Biochemist: The target is the bacterial divalent-cation tolerance protein CutA: MAKGHGEILILTTIAHTETATDFIKGLVEKRLAACVTRLPGAHSLYHWESNELTDDPELVLLIKSHHSRLAEIEKYFEDEHPYTVPELLVFDIDHIGDAYRGWLMKEIGL

The starting nanobody is: DVQLVESGGGLVQPGGSLRLSCAASESIELPGKVAWYRQGPGEQRELVAVILSWGSADYADSVKGRFTISRDNAKNMVYLLMSNLRPEDTAVYYCNRGTSGPWGQGTQVTVSS

The predicted pose of the binder on its target:
């Protein structure tokens, strides 16, 4: 296992519809992410414009990539994420397995 | 930014239908998602529907099953087919790429008996 050198995990949420499938497919096909993991069964509770509590079912997406792709990922979210205000949370990967790192970097063309 | 122009609004009775159109200006591809928003009197602008460049779509709960968003990339057009209209659907409707770029004039939809 090696210390990370710019590998990132991105967390976002998205409605569990066909738009999620297309959004994810675009990330992988454009080589912006090596892998996107979908976690179903989530609910988000928050206040929205009416000051009412909203309880929405969502997919949580875990996007595995590298900082060198982050600007392009930000533009992709702007262009294709279906939400008006999408969350884009970036976490640095502190340690990564050697084989997985090699695969990840290859898949995003680095 | 891409210039988008809304059209197709009008006065319609409850239960009626309208099709709104959103056009990109000349030769400009529709560059990703396109969304319809609406703003009723004294209300905030709210998302109604969104269609991705791939063609998949999502809808606000208030319009699900009644409205259909679609796109024709060869004509650079996005449409919103509104069926079973209710007085609560009365609003100015706008198309945009999320919240970026300038808002157009919109197209007024009035649902009244």
């Amino acid at each position: 296992m090696a210390k990370g050198h710019g590998e990132i995990l991105i967390l976002t949420t998205i409605a569990h519809t066909e738009t999620a499938t297309d959004f994810i497919k675009g990330l992988v096909e454009k080589r912006l992410a090596a892998c996107v993991t979908r976690l179903p069964g989530a609910h988000s509770l928050y206040h929205w414009e009416s000051n009412e509590l909203t309880d929405d079912p969502e997919l949580v997406l875990l996007i595995k990539s590298h900082h060198s792709r982050l600007a392009e990922i930000e533009k992709y979210f702007e262009d294709e994420h279906p939400y008006t205000v999408p969350e884009l949370l970036v976490f640095d990967i502190d340690h990564i397995g050697d084989a997985y790192r090699g695969w990840l970097m290859k898949e995003i063309g680095l | 930014d891409v210039q988008l122009v809304e059209s197709g609004g009008g006065l319609v009775q409850p239960g009626g239908s309208l099709r709104l159109s959103c056009a990109a200006s000349e030769s400009i591809e529709l560059p990703g998602k396109v969304a319809w928003y609406r703003q009723g009197p004294g209300e905030q602008r709210e998302l109604v529907a969104v269609i991705l460049s791939w063609g998949s779509a999502d809808y606000a709960d208030s319009v699900k099953g009644r409205f259909t968003i679609s796109r024709d990339n060869a004509k650079n057009m996005v449409y919103l087919l509104m069926s079973n209209l209710r007085p609560e659907d009365t609003a100015v409707y706008y198309c945009n790429r999320g919240t970026s770029g300038p808002w157009g004039q919109g197209t007024q939809v009035t649902v009244s008996s």

Structural biologist: All the structures and outcomes we discuss are computed predictions, unverified by measurement.

Biochemist: Numbering sequentially along each chain, what does the binder substitution L52Q in CDR2 do?

Structural biologist: It ranks far worse than the parent, our best design so far. L52 rests against target T19 and P82, and the mutant has no reliable pose. A polar amide probably serves that small greasy patch poorly.

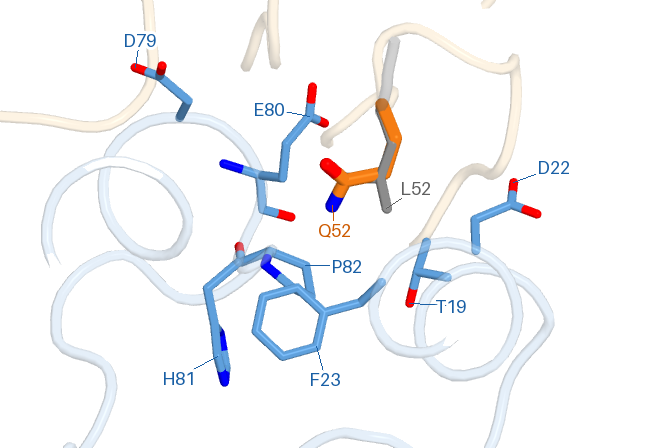
L52Q overlaid on the parent's pose, with the old side chain gray, the new one orange and target residues, including T19 and P82, blue. These views use one predicted model apiece and draw its polar contacts as dashes; some don't hold up in repeat predictions, and the text doesn't count them.

Biochemist: What about G32A in CDR1?

Structural biologist: It is predicted to be strongly deleterious. G32 only grazes target D79 and E80, yet with alanine the binder cannot be placed confidently. Those contacts explain little; perhaps the loop needs glycine's small size or flexibility.

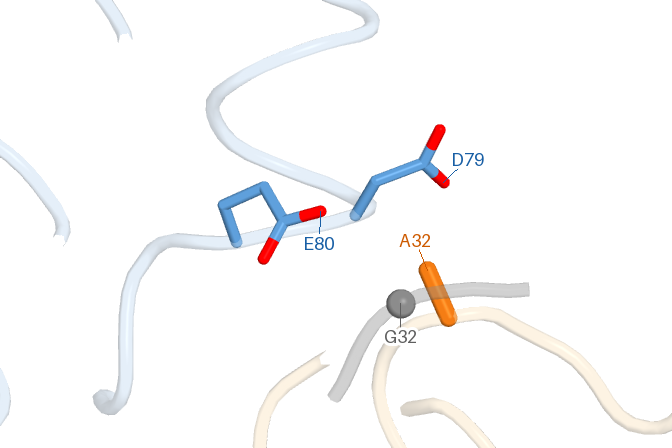
G32A beside target D79 and E80.

Biochemist: And L52Q together with S56R in CDR2?

Structural biologist: The pair is predicted to diminish binding sharply. S56 lies against target E18 and T19 and hydrogen-bonds to D22, while the mutant's pose is uncertain. L52Q is damaging alone, so arginine's share is unknown.

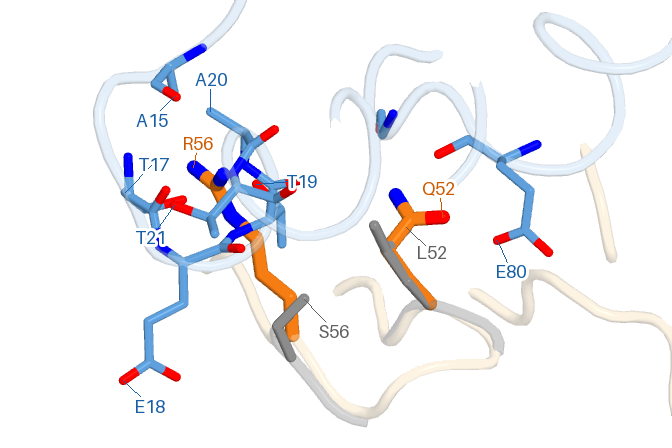
L52Q and S56R on the parent's pose, near target E18, T19 and P82.

Biochemist: How does D58N, also in CDR2, fare?

Structural biologist: It ranks much worse, with no dependable pose. D58 touches and hydrogen-bonds to target T17 and T19. Asparagine is similar in size, but its neutral amide may accept those bonds less well than a carboxylate.

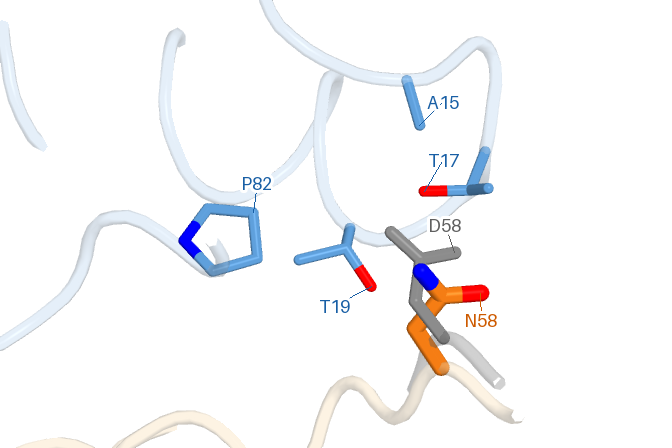
D58N beside target T17 and T19.

Biochemist: Suppose we combine L52F and S53L.

Structural biologist: That is predicted to destabilize the complex greatly, leaving its arrangement unclear. S53 hydrogen-bonds to target E80 through both backbone and side chain. Leucine lacks the hydroxyl, and phenylalanine may crowd target T19 and P82; either could be responsible.

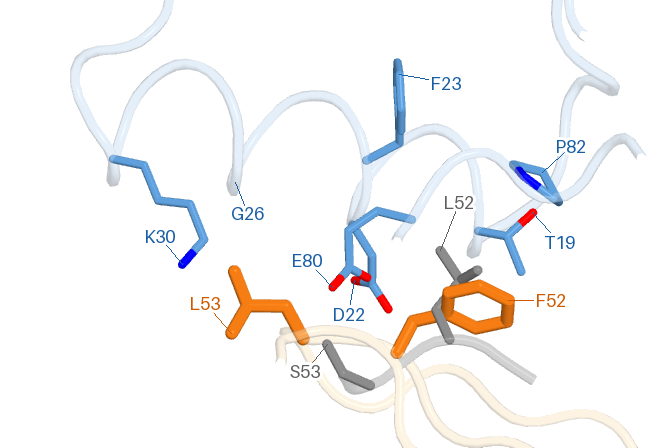
L52F and S53L near target T19, E80 and P82.

Biochemist: What happens with K33V in CDR1?

Structural biologist: Predicted binding drops steeply, and no clear pose emerges. K33 lies along target D79, E80 and H81, makes a backbone-to-backbone hydrogen bond with D79, and donates others to the backbones of H81 and Y83. Valine has neither the reach nor the amino group, which likely explains the loss.

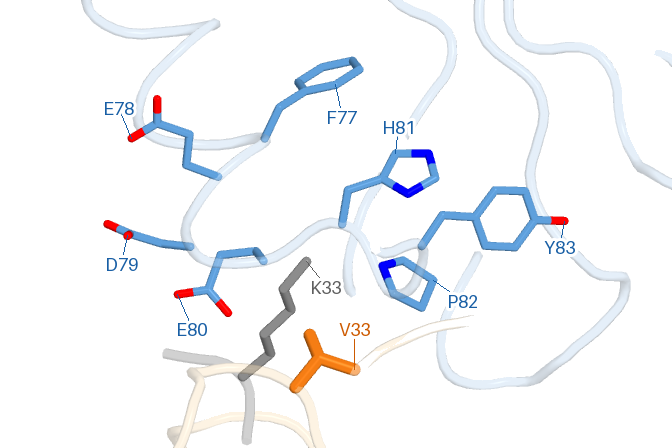
K33V beside target D79, H81 and Y83.

Biochemist: And S56T with D58N?

Structural biologist: This mutant ranks far worse and has no trustworthy pose. Threonine keeps a hydroxyl that could bond to target D22, but adds a methyl. D58N, beside target T17 and T19, could account for the result alone.

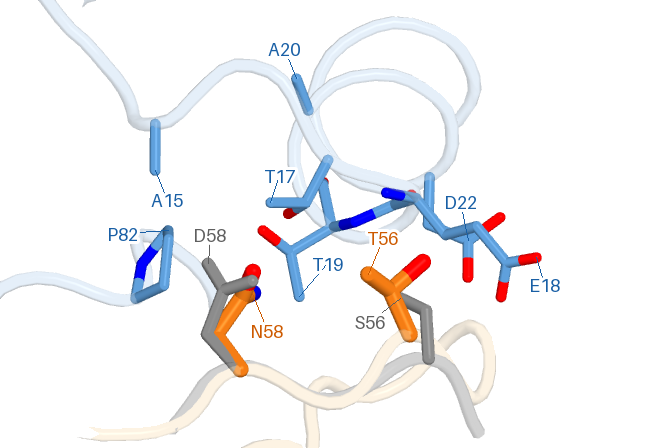
S56T and D58N on the parent's pose, near target T17, T19 and D22.

Biochemist: What about S53H and W54Y in CDR2?

Structural biologist: Together they are predicted to be highly deleterious. In the parent, S53 bonds to target E80 and W54 leans on target D22 and G26; the mutant's contacts are uncertain. Histidine may be too bulky, though the two effects cannot be separated.

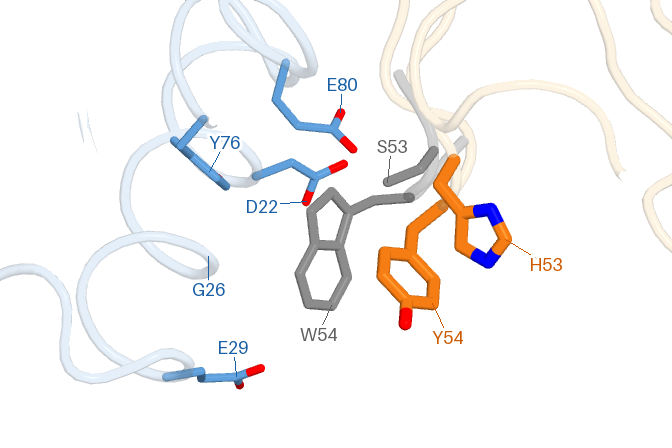
S53H and W54Y on the parent's pose, near target D22, G26 and E80.

Biochemist: In CDR3, what do G98N and T99V do?

Structural biologist: They are predicted to boost binding, and both enter the parent. G98 has no steady contact, whereas N98 touches and hydrogen-bonds to target E78. V99 sits against target T84, as threonine does. The added bond may help, but neither substitution is tested alone.

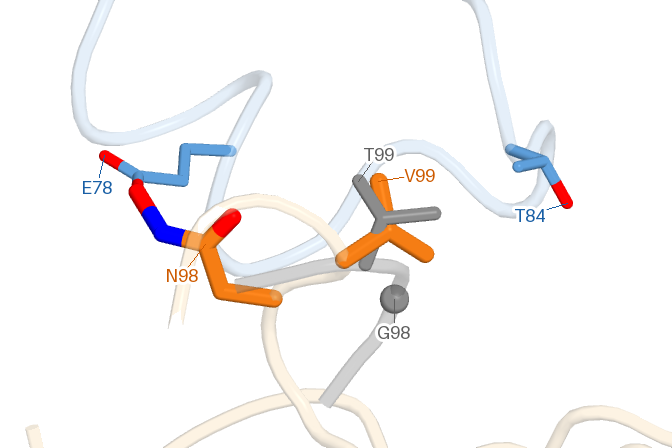
G98N and T99V beside target E78 and T84.

Biochemist: How about L52V with S53P?

Structural biologist: The mutant ranks far below the new parent, without a settled pose. Valine may fall short of target T19 and P82, while proline removes the hydroxyl and backbone NH, probably disrupting the bonds to target E80.

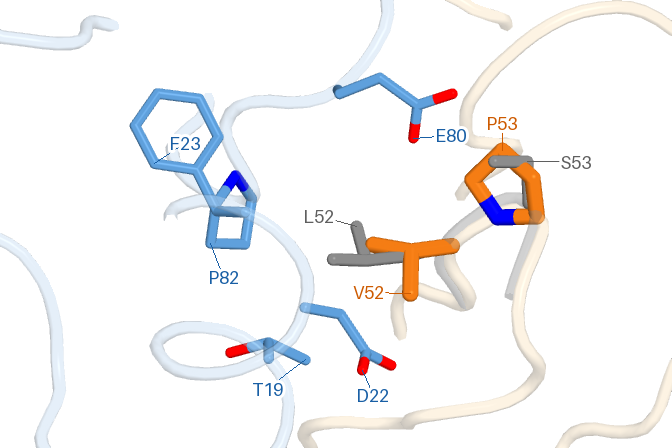
L52V and S53P on the parent's pose, near target T19, E80 and P82.

Biochemist: And W54A?

Structural biologist: It ranks better and is carried forward. In the current parent, W54 touches target D22, G26, Y76 and E80; alanine keeps only D22. Lost contacts do not explain a gain, but the large ring may fit awkwardly between those acidic side chains.

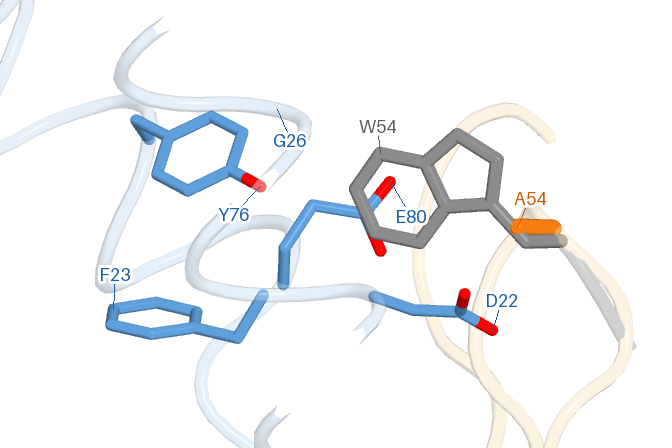
W54A near target D22, G26, Y76 and E80.

Biochemist: What comes of K33L plus L52F?

Structural biologist: They are predicted to destabilize the complex severely, and its geometry becomes uncertain. Leucine cannot replace lysine's side-chain bonds to the target backbone at H81 and Y83, and phenylalanine may fit poorly against target T19 and P82.

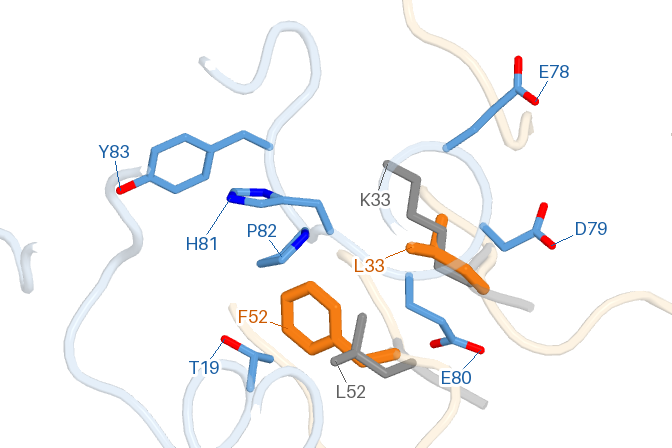
K33L and L52F on the parent's pose, near target T19, H81, P82 and Y83.

Biochemist: What does I28G in CDR1 do?

Structural biologist: It is predicted to be neutral, so the parent keeps I28. Neither residue makes steady contact with the target.

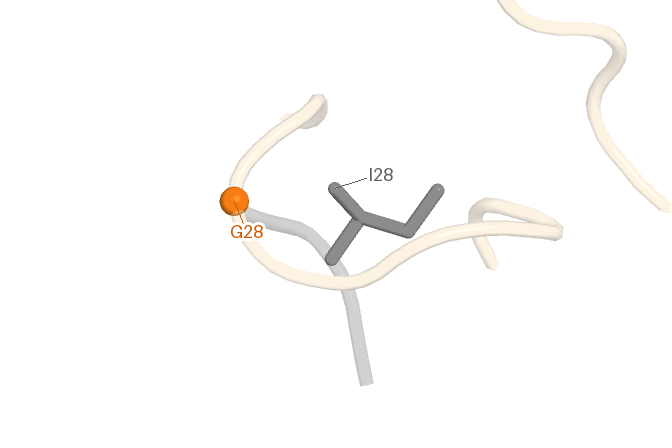
I28G, with no target residue close enough to draw.

Biochemist: And K33I with L52I?

Structural biologist: That mutant ranks far worse and cannot be positioned reliably. Lysine's amino group is again unavailable to target H81 and Y83. Isoleucine's earlier branching might also disturb packing at target T19 and P82, but that effect is not isolated.

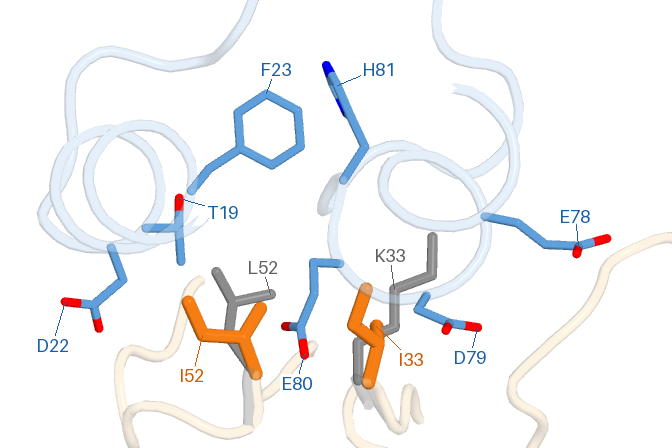
K33I and L52I on the parent's pose, near target T19, D79 and H81.

Biochemist: What about G55Y and D58L in CDR2?

Structural biologist: They are predicted to diminish binding greatly, with no convincing pose. G55 just brushes target D22, and D58 now rests against target T17 and T19 without its earlier hydrogen bonds. Tyrosine may strain the loop, or leucine may suit those polar threonines poorly.

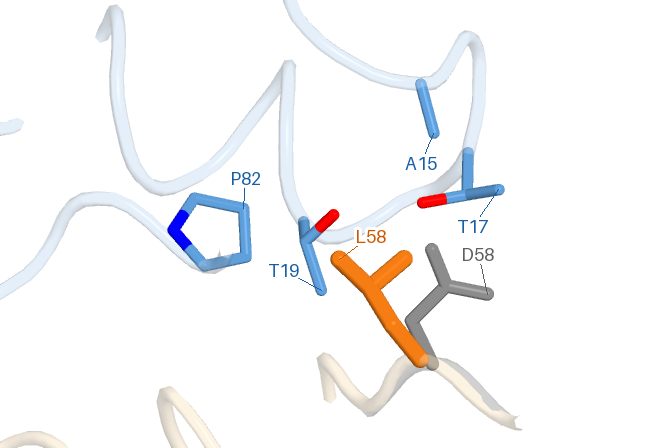
D58L on the parent's pose, near target T17 and T19.

Biochemist: How does E29P in CDR1 compare?

Structural biologist: It ranks about level with the parent and is not kept. Neither glutamate nor proline engages the target consistently, and the loop seems to tolerate the stiffer backbone.

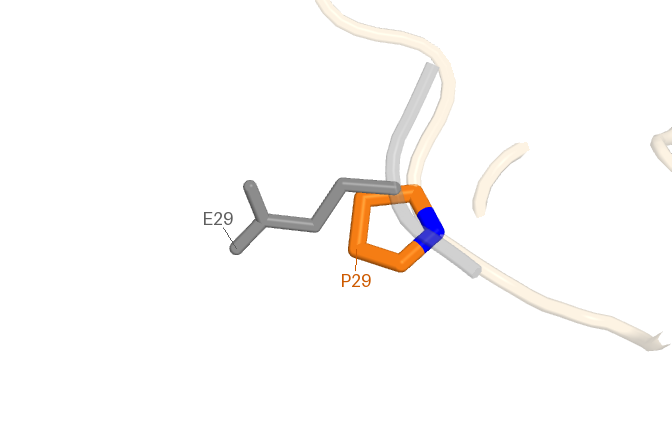
E29P, with no target residue close enough to draw.

Biochemist: And L30I in CDR1 with G101S in CDR3?

Structural biologist: The pair is predicted to be beneficial and joins the parent. Neither position holds a steady target contact before or after. Elsewhere, binder N98 loses its hydrogen bond to target E78, and binder R97 comes near the like-charged target K75. The contacts therefore don't explain the gain.

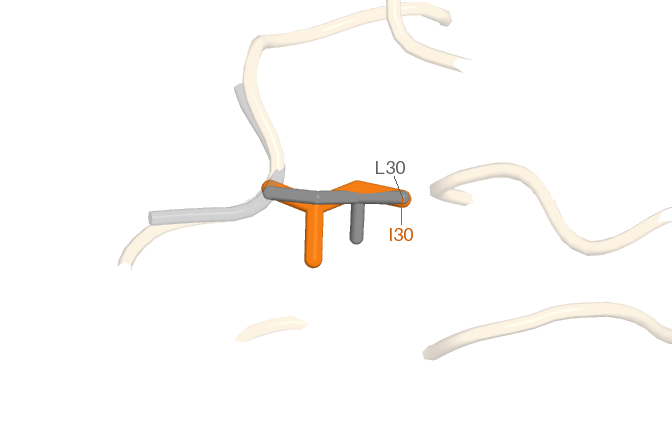
L30I, with no target residue close enough to draw.

Biochemist: What does G55P do?

Structural biologist: It ranks worse. Proline, like glycine, only skims target D22, but the binder's framework Y37 loses its packing against target T84. A more rigid CDR2 may shift how the binder sits.

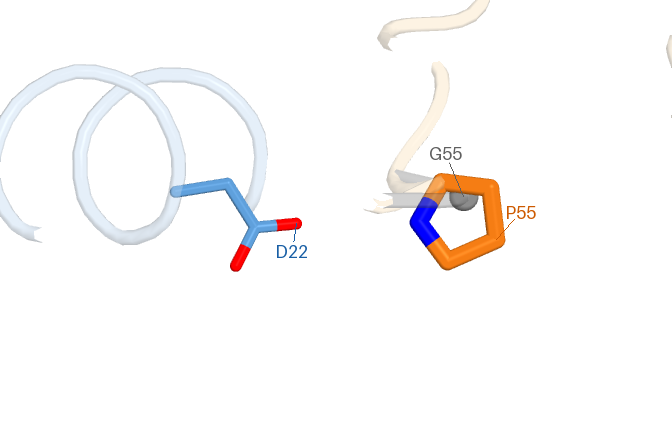
G55P beside target D22.

Biochemist: And L52Y?

Structural biologist: It is predicted to be strongly deleterious, leaving the pose unresolved. Tyrosine is probably too large or polar for leucine's place against target T19 and P82. With the other substitutions here, that suggests both shape and hydrophobicity matter.

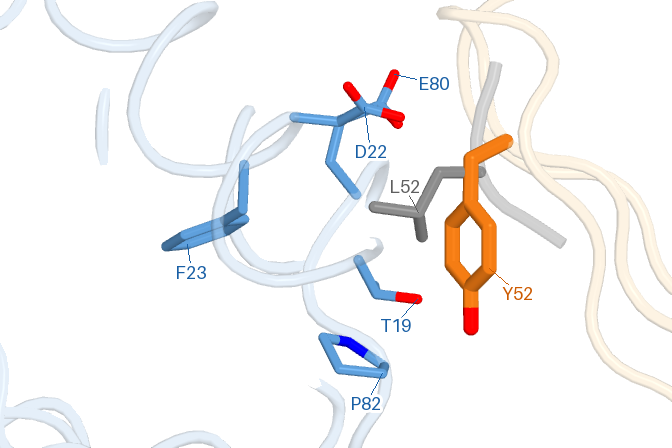
L52Y near target T19 and P82.

Biochemist: Which design is best overall?

Structural biologist: The one carrying L30I, W54A, G98N, T99V and G101S. It ranks far better than the start, and its interface is predicted with confidence. Its sequence is: DVQLVESGGGLVQPGGSLRLSCAASESIEIPGKVAWYRQGPGEQRELVAVILSAGSADYADSVKGRFTISRDNAKNMVYLLMSNLRPEDTAVYYCNRNVSSPWGQGTQVTVSS

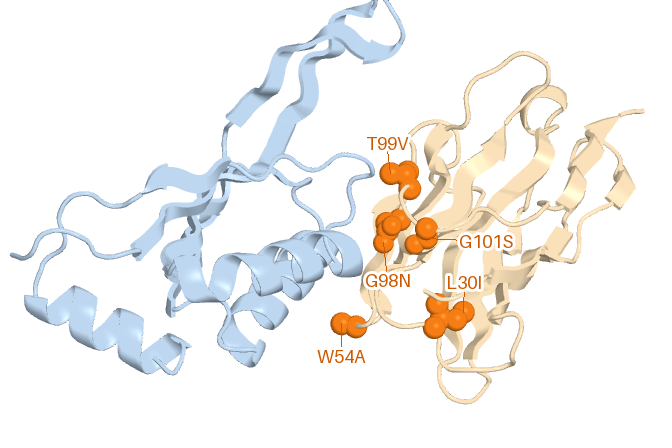
The whole final complex, with the target pale blue, the binder pale orange and side chains that differ from the start as orange spheres.

Biochemist: So what does this target want from a binder?

Structural biologist: The predictions favor a long hydrogen-bond donor, K33, reaching the target backbone at H81 and Y83. They also favor aliphatic packing, with L52 against target T19 and P82, surrounded by small polar residues: S53 for target E80, S56 for target D22 and D58 beside target T17. Binder Y37, V50 and R97 meet target T84, P82 and D79 respectively, the last through a salt bridge, though none is varied.

Alanine is preferred to tryptophan at binder position 54, while N98 with V99 and I30 with S101 are supported only as pairs. The predictions argue against aliphatic replacements for K33, polar or aromatic ones for L52, neutralizing D58, and giving up the glycines at binder positions 32 and 55.